An asparagine in a surface loop anchored this interface, with antibody loops from both chains converging on it. It belongs to a thermonuclease family protein from Ascidiaceihabitans sp. All structures and outcomes here were computed, and none was measured in an assay.

Target: MSGLPIRLNGLDGPELDERGGKAGKRFMQGLVLHKPVQCELTGAKTYDRWVGTCYFNGVDIAQIAVSEGHARDCPRYSRGRYKKFETSASRRIRRKSYCR

Starting antibody Fv: VH: DVQLQESGPSLVKPSQTLSLTCSVTGDSVTRGYWSWIRKFPGNRLEYMGYVDYSGSTYYNPSLKSRISITRDTSKNQYYLDLNSVTTEDTATYYCANQNKPYWGQGTLVTVSA VL: DIVLTQSPATLSVTPGNSVSLSCRASQSVYGLLHWYQQKSHESPRLLIKAFNQLMSGIPSRFSGSGSGTDFTLSINSVETEDFGMYFCQQVLDYPITFGGGTKLEIK

HC and LC mark the antibody's heavy and light chains, each numbered sequentially. That asparagine, target Asn57, hydrogen-bonded to HC Gln98, LC Tyr94 and the LC Val91 backbone. Nearby, HC Tyr33 rested on target Pro36, while LC Leu32 covered target Phe56, Val59 and Ile64. Each step edited the best design so far, called the parent sequence.

## Step 1: Methionines and a tryptophan

When HC Y33M/HC Y50W/LC Q53M was applied, predicted binding stayed flat. HC Met33 gave up the tyrosine's hold on target Pro36, but the larger HC Trp50 settled against it, perhaps compensating. LC Met53 lost the glutamine's contacts with target Gln63 and Phe85, and LC Tyr94 left target Pro36 and Phe56.

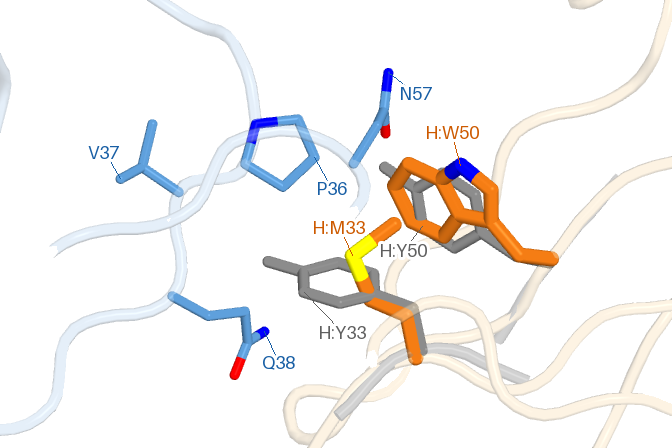
HC Y33M/Y50W near target Pro36, Val37, Gln38 and Asn57, with old side chains gray, new ones orange and target residues blue. Each close-up shows one of several predicted models, with close polar atoms joined by dashes; a bond that most other predictions lack is treated as absent in the text.

## Step 2: Two CDR2 positions

HC D52S/LC F51Y helped predicted binding and became the parent sequence. One edit removed a charge and the other added a hydroxyl, but neither position held a steady target contact before or after. The benefit may have been indirect: HC Tyr50 now met target Pro36, and HC Asn99 hydrogen-bonded to the backbone of target Asn57 and Gly58.

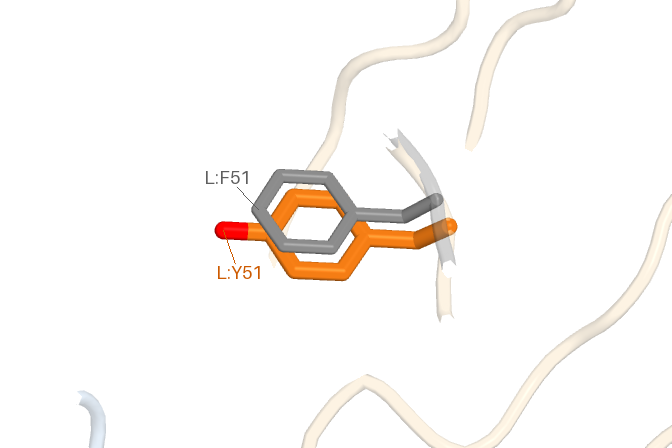
LC F51Y, with no target residue close enough to draw.

## Step 3: CDR-H1 and CDR-L2

With HC Y33R/LC A50V, the antibody was expected to bind far less avidly. No reliable pose emerged. The original residues had lain against target Pro36 and Val59, so either a charge beside the proline or extra bulk beside the valine could have been responsible.

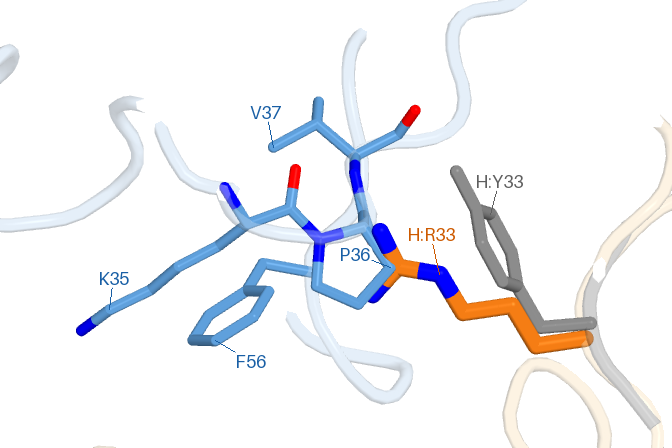
HC Y33R overlaid on the parent pose, near target Lys35, Pro36, Val37 and Phe56.

## Step 4: CDR-H2 and CDR-L1

Against the parent sequence, HC Y50R/LC H34Y lost heavily on predicted affinity. HC Tyr50 had covered target Pro36, and LC His34 had hydrogen-bonded to the target Asn57 backbone. The variant could not be placed confidently, though arginine plausibly suited the proline poorly, and tyrosine may have been too long to replace the histidine.

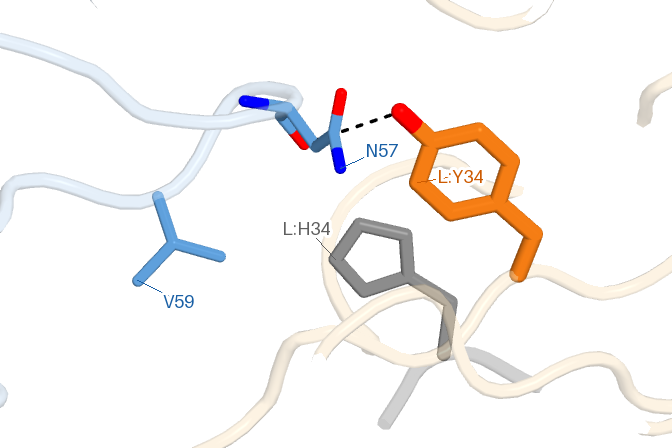
LC H34Y beside target Asn57 and Val59.

## Step 5: The CDR1 tyrosines

Applying HC Y33H/LC Y30I left modelled binding about level. HC His33 still lay on target Pro36, and LC Ile30 took over the tyrosine's packing against the helical target residues Phe27 and Glu68, suggesting neither spot required tyrosine. HC Gln98 traded its hydrogen bond to target Asn57 for packing, and LC Leu32 left target Val59.

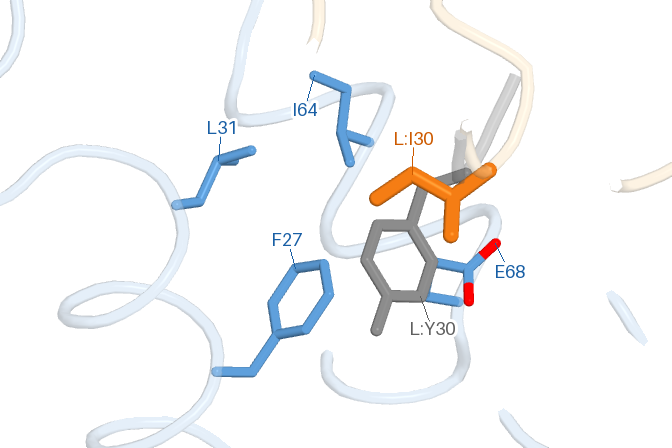
LC Y30I beside target Phe27, Leu31, Ile64 and Glu68.

## Step 6: Threonine and arginine

HC Y33T/LC I96R hurt predicted binding badly and left the pose unresolved. Threonine put a small polar group where tyrosine had met target Pro36. Arginine replaced an isoleucine that only grazed target Asn57, possibly crowding that residue's partners. The two effects could not be separated.

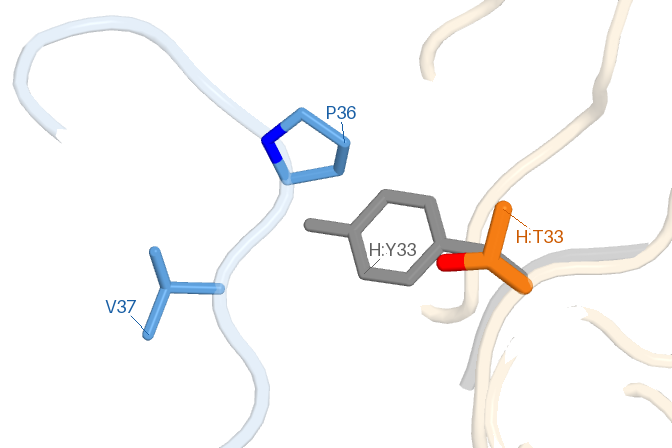
HC Y33T overlaid on the parent pose, near target Pro36 and Val37.

## Step 7: Smaller side chains

With HC N99G/LC Y30S, the antibody was predicted to bind less avidly, and its placement became uncertain. Glycine removed the side chain of HC Asn99, which had hydrogen-bonded to target Gln38 and the Asn57 and Gly58 backbone. Serine probably offered too little surface to cover target Phe27 as tyrosine or isoleucine had.

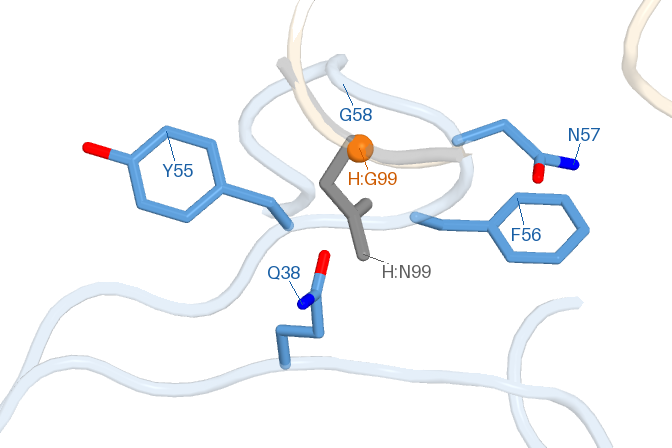
HC N99G near target Gln38, Asn57 and Gly58.

## Step 8: The CDR-H3 proline

HC P101H lost to the parent sequence on predicted affinity and gave no dependable pose. The proline had no steady target contact, so contacts did not explain this. Its rigid ring may have helped shape the loop carrying HC Gln98 and Asn99.

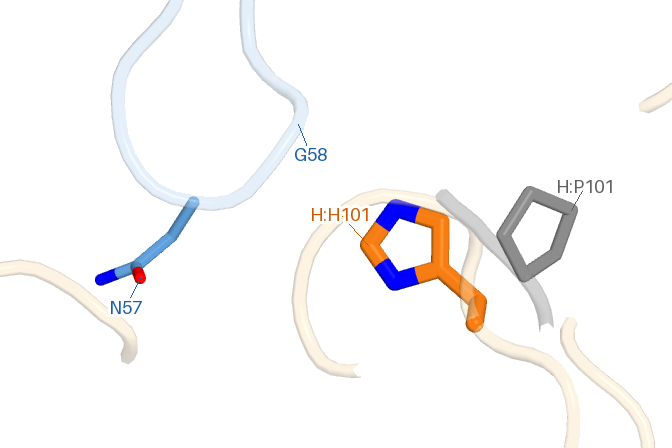
HC P101H near target Asn57 and Gly58.

## Step 9: Close chemical relatives

When HC Y33F/LC Q53E/LC V91I went in, computed binding held steady. HC Phe33 stayed on target Pro36, while LC Glu53 kept the bond to target Gln63 and added packing on Phe85. LC Ile91 retained target Asn57 and reached Val59. Perhaps offsetting this, HC Tyr50 left target Pro36 and HC Asn99 lost its bonds to the target backbone.

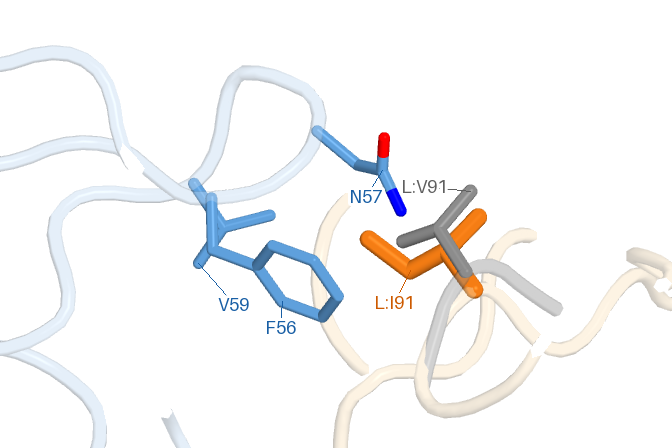
LC V91I beside target Phe56, Asn57 and Val59.

## Step 10: CDR-L1 and CDR-L3

LC Y30N/L32R/D93G sharply hurt predicted binding, with no credible pose. LC Tyr30 had covered target Phe27 and LC Leu32 target Phe56 and Val59, so polar and charged replacements probably mismatched this oily surface. LC Asp93 had by then only brushed target Lys35.

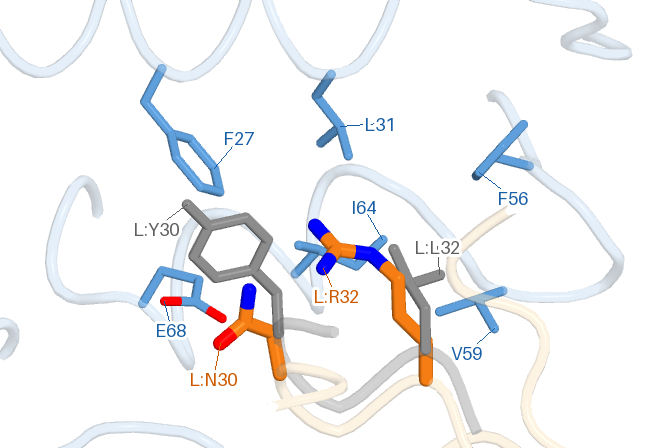
LC L32R/Y30N near target Phe27, Phe56, Val59, Ile64 and Glu68.

## Step 11: Valine in CDR-H1

With HC Y33V alone, the antibody was expected to bind more avidly, and this became the parent sequence. Valine kept the contact with target Pro36. Its compact, nonpolar shape may have made room for HC Tyr53, which now lay against target Pro36 and Val37 and hydrogen-bonded to the latter's backbone. LC Leu92 lost its backbone bond to target Lys35, and LC Tyr94 left Pro36.

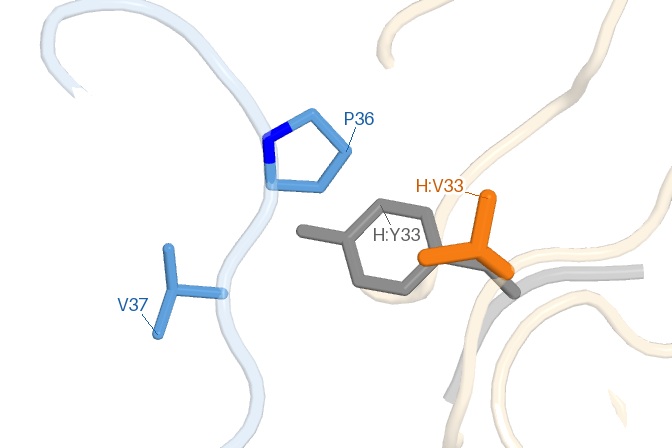
HC Y33V beside target Pro36 and Val37.

## Step 12: Glutamate and leucine

Against the new parent sequence, LC Q53E/I96L tied on predicted affinity. This time LC Glu53 lost the bond to target Gln63, hinting that it was dispensable. LC Leu96 skimmed target Asn57 as isoleucine had. HC Ser52, Gln98 and Asn99 gained packing, while LC Tyr94 left target Phe56.

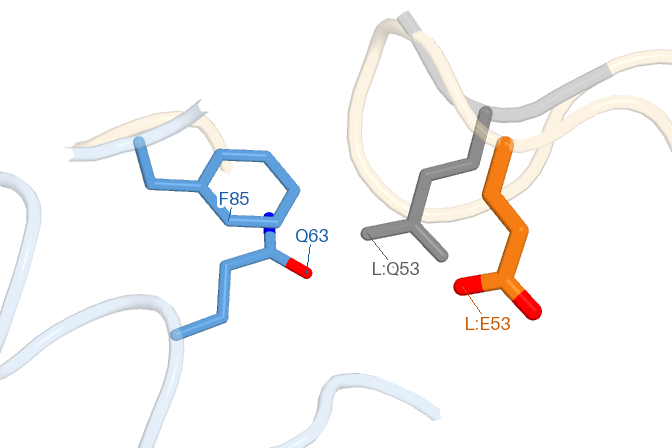
LC Q53E near target Gln63 and Phe85.

## Step 13: The light-chain leucines

Once LC L32I/L92W was applied, predicted binding fell steeply and no pose was trustworthy. LC Leu32 had nestled against target Phe56, Val59 and Ile64, while LC Leu92 lightly touched Leu31, Lys35 and Phe56. Both replacements were hydrophobic, so shape was the likelier problem, whether isoleucine's earlier branching or tryptophan's bulk.

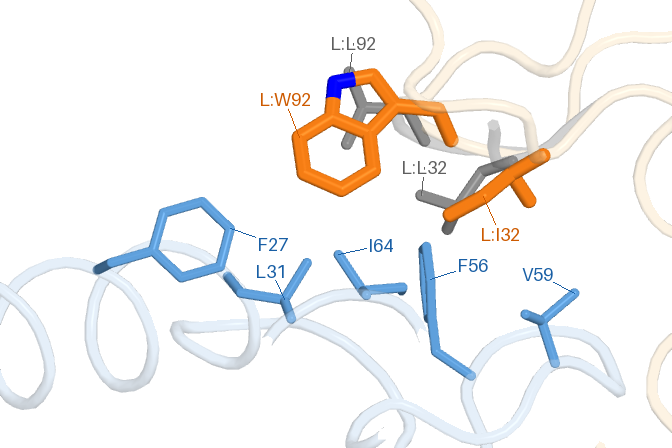
LC L32I/L92W near target Leu31, Phe56, Val59 and Ile64.

## Step 14: Tyrosine in CDR-H3

HC N99Y/LC N52A/LC V91I neither helped nor hurt predicted binding. HC Tyr99 exchanged the asparagine's hydrogen bonds for packing on target Gln38 and Gly58, apparently a fair trade. LC Ala52 dropped a faint contact with target Phe85, and LC Ile91 held Asn57 as valine had. Hydrogen bonds elsewhere both formed and broke.

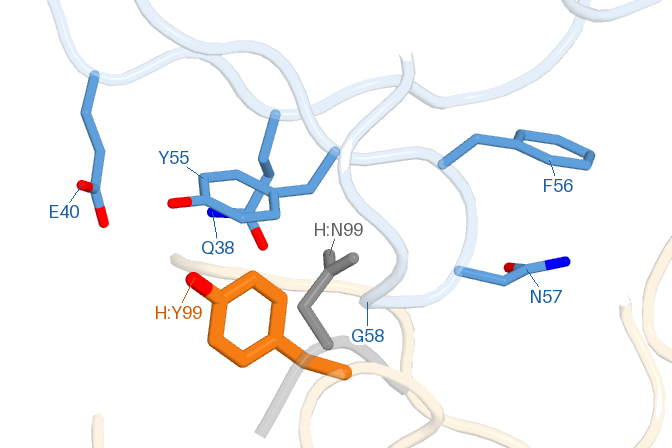
HC N99Y near target Gln38, Tyr55, Asn57 and Gly58.

## Step 15: CDR-H3, framework and CDR-L3

With HC N99R/LC K49W/LC V91T, the antibody was predicted to bind less avidly. HC Arg99 swapped hydrogen bonds for a salt bridge to target Glu40 and packing on Tyr55. LC Trp49, in the framework, kept its bond to target Gly58 and added packing there and on Val59, while LC Thr91 retained Asn57. These gains evidently fell short, perhaps because LC His34 lost its bond to target Asn57 and LC Tyr94 left Phe56, though the tie in step 14 shared both losses.

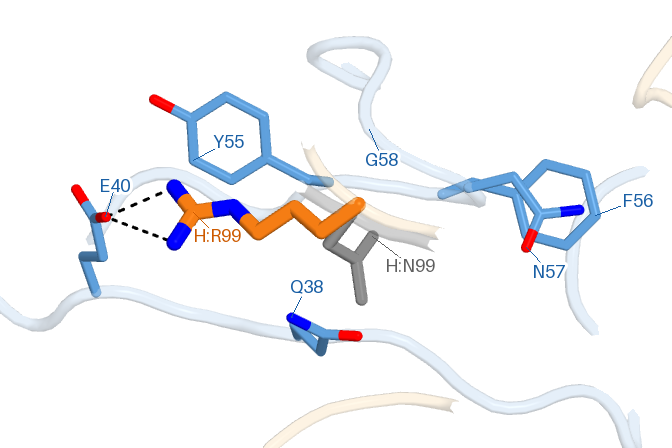
HC N99R near target Gln38, Glu40, Tyr55 and Asn57.

## Step 16: All three heavy-chain loops

HC G32Y/Y53L/N99F matched the parent sequence on predicted affinity. HC Tyr32 engaged target Gln38, which glycine had only skimmed, and HC Phe99 spread across target Gln38 and Tyr55 through Gly58 in place of hydrogen bonds. HC Leu53 lost the tyrosine's grip on target Pro36 and Val37, possibly cancelling those gains.

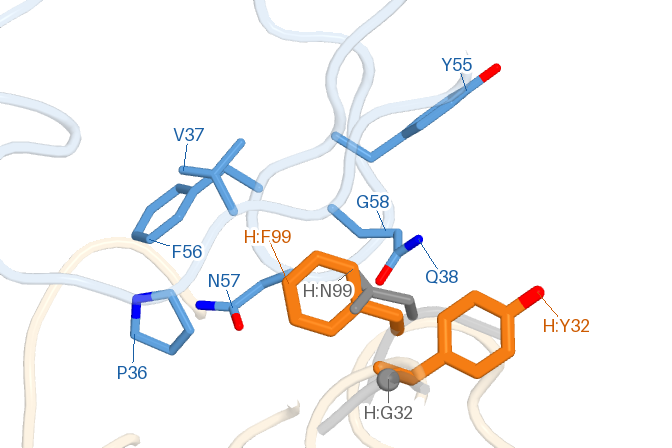
HC N99F/G32Y near target Gln38, Tyr55, Phe56, Asn57 and Gly58.

## Step 17: An isomer swap

When LC I96L was applied alone, modelled binding stayed flat. Both isomers made only glancing contact with target Asn57, so there was probably little to gain. HC Tyr53 shifted its packing from target Val37 to Gln38, and HC Asn99 lost its bonds to the target backbone.

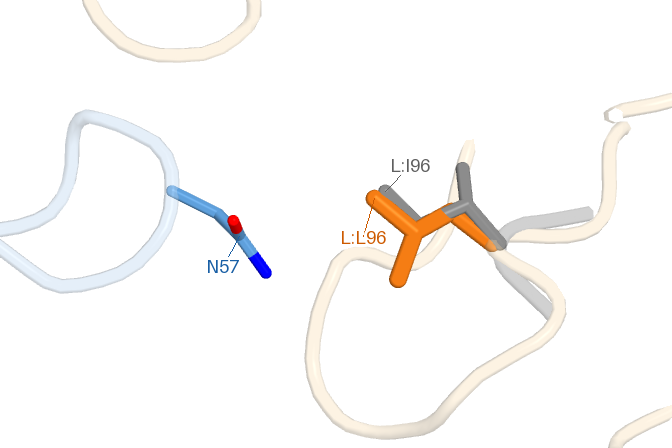
LC I96L near target Asn57.

## Step 18: CDR-L2 and CDR-L3

LC A50S/N52G/V91I helped predicted binding and was carried forward. LC Ser50 stayed against target Val59, Gly52 shed the asparagine's faint touch on target Phe85, and Ile91 added packing on target Phe56 while holding Asn57. LC Lys49 and Tyr51 gained target Val59 and Ile64, respectively, although HC Asn99 lost its hydrogen bonds. Closer hydrophobic packing may explain the gain, but V91I had also appeared in ties and cannot take sole credit.

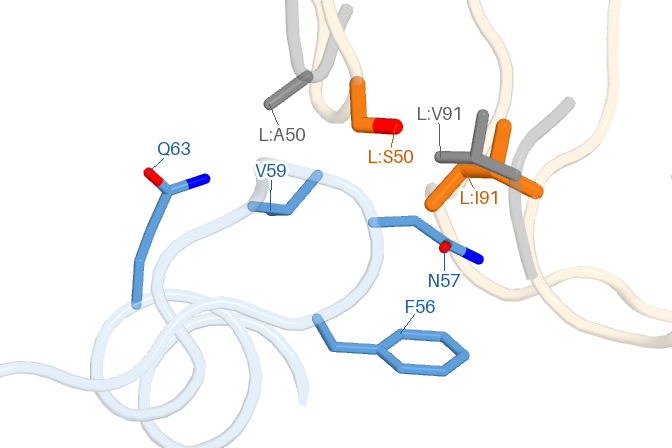
LC V91I/A50S near target Phe56, Asn57, Val59 and Gln63.

## What the target wants

The step 18 design was the overall best, carrying HC Y33V/D52S and LC A50S/F51Y/N52G/V91I. It was predicted to bind far better than the start, with moderate confidence in its interface.

Final sequence: VH: DVQLQESGPSLVKPSQTLSLTCSVTGDSVTRGVWSWIRKFPGNRLEYMGYVSYSGSTYYNPSLKSRISITRDTSKNQYYLDLNSVTTEDTATYYCANQNKPYWGQGTLVTVSA VL: DIVLTQSPATLSVTPGNSVSLSCRASQSVYGLLHWYQQKSHESPRLLIKSYGQLMSGIPSRFSGSGSGTDFTLSINSVETEDFGMYFCQQILDYPITFGGGTKLEIK

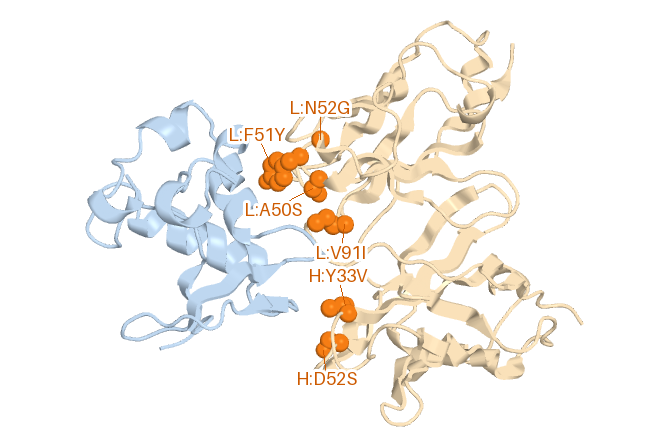
The final complex, with the target pale blue, the antibody pale orange and changed side chains as orange spheres.

The predictions favored surrounding target Asn57 with hydrogen-bond partners: HC Gln98, LC Tyr94 and the LC Ile91 backbone. At target Pro36, they favored a compact, nonpolar HC Val33 alongside aromatic HC Tyr50 and Tyr53. Target Phe56, Val59 and Ile64 suited aliphatic LC Leu32 and Ile91, with a small residue at LC 50. Target Phe27 and Glu68 suited a sizeable hydrophobic residue at LC 30. LC Tyr51 also ended up bonded to target Glu68, and LC Asp93 paired with Lys35, while HC 99 accepted asparagine or an aromatic ring.

The predictions disfavored replacing HC Pro101 with histidine. Variants that introduced arginine, made LC 30 small and polar, or changed LC Leu32 also consistently fared worse, although each carried other edits that may share the blame.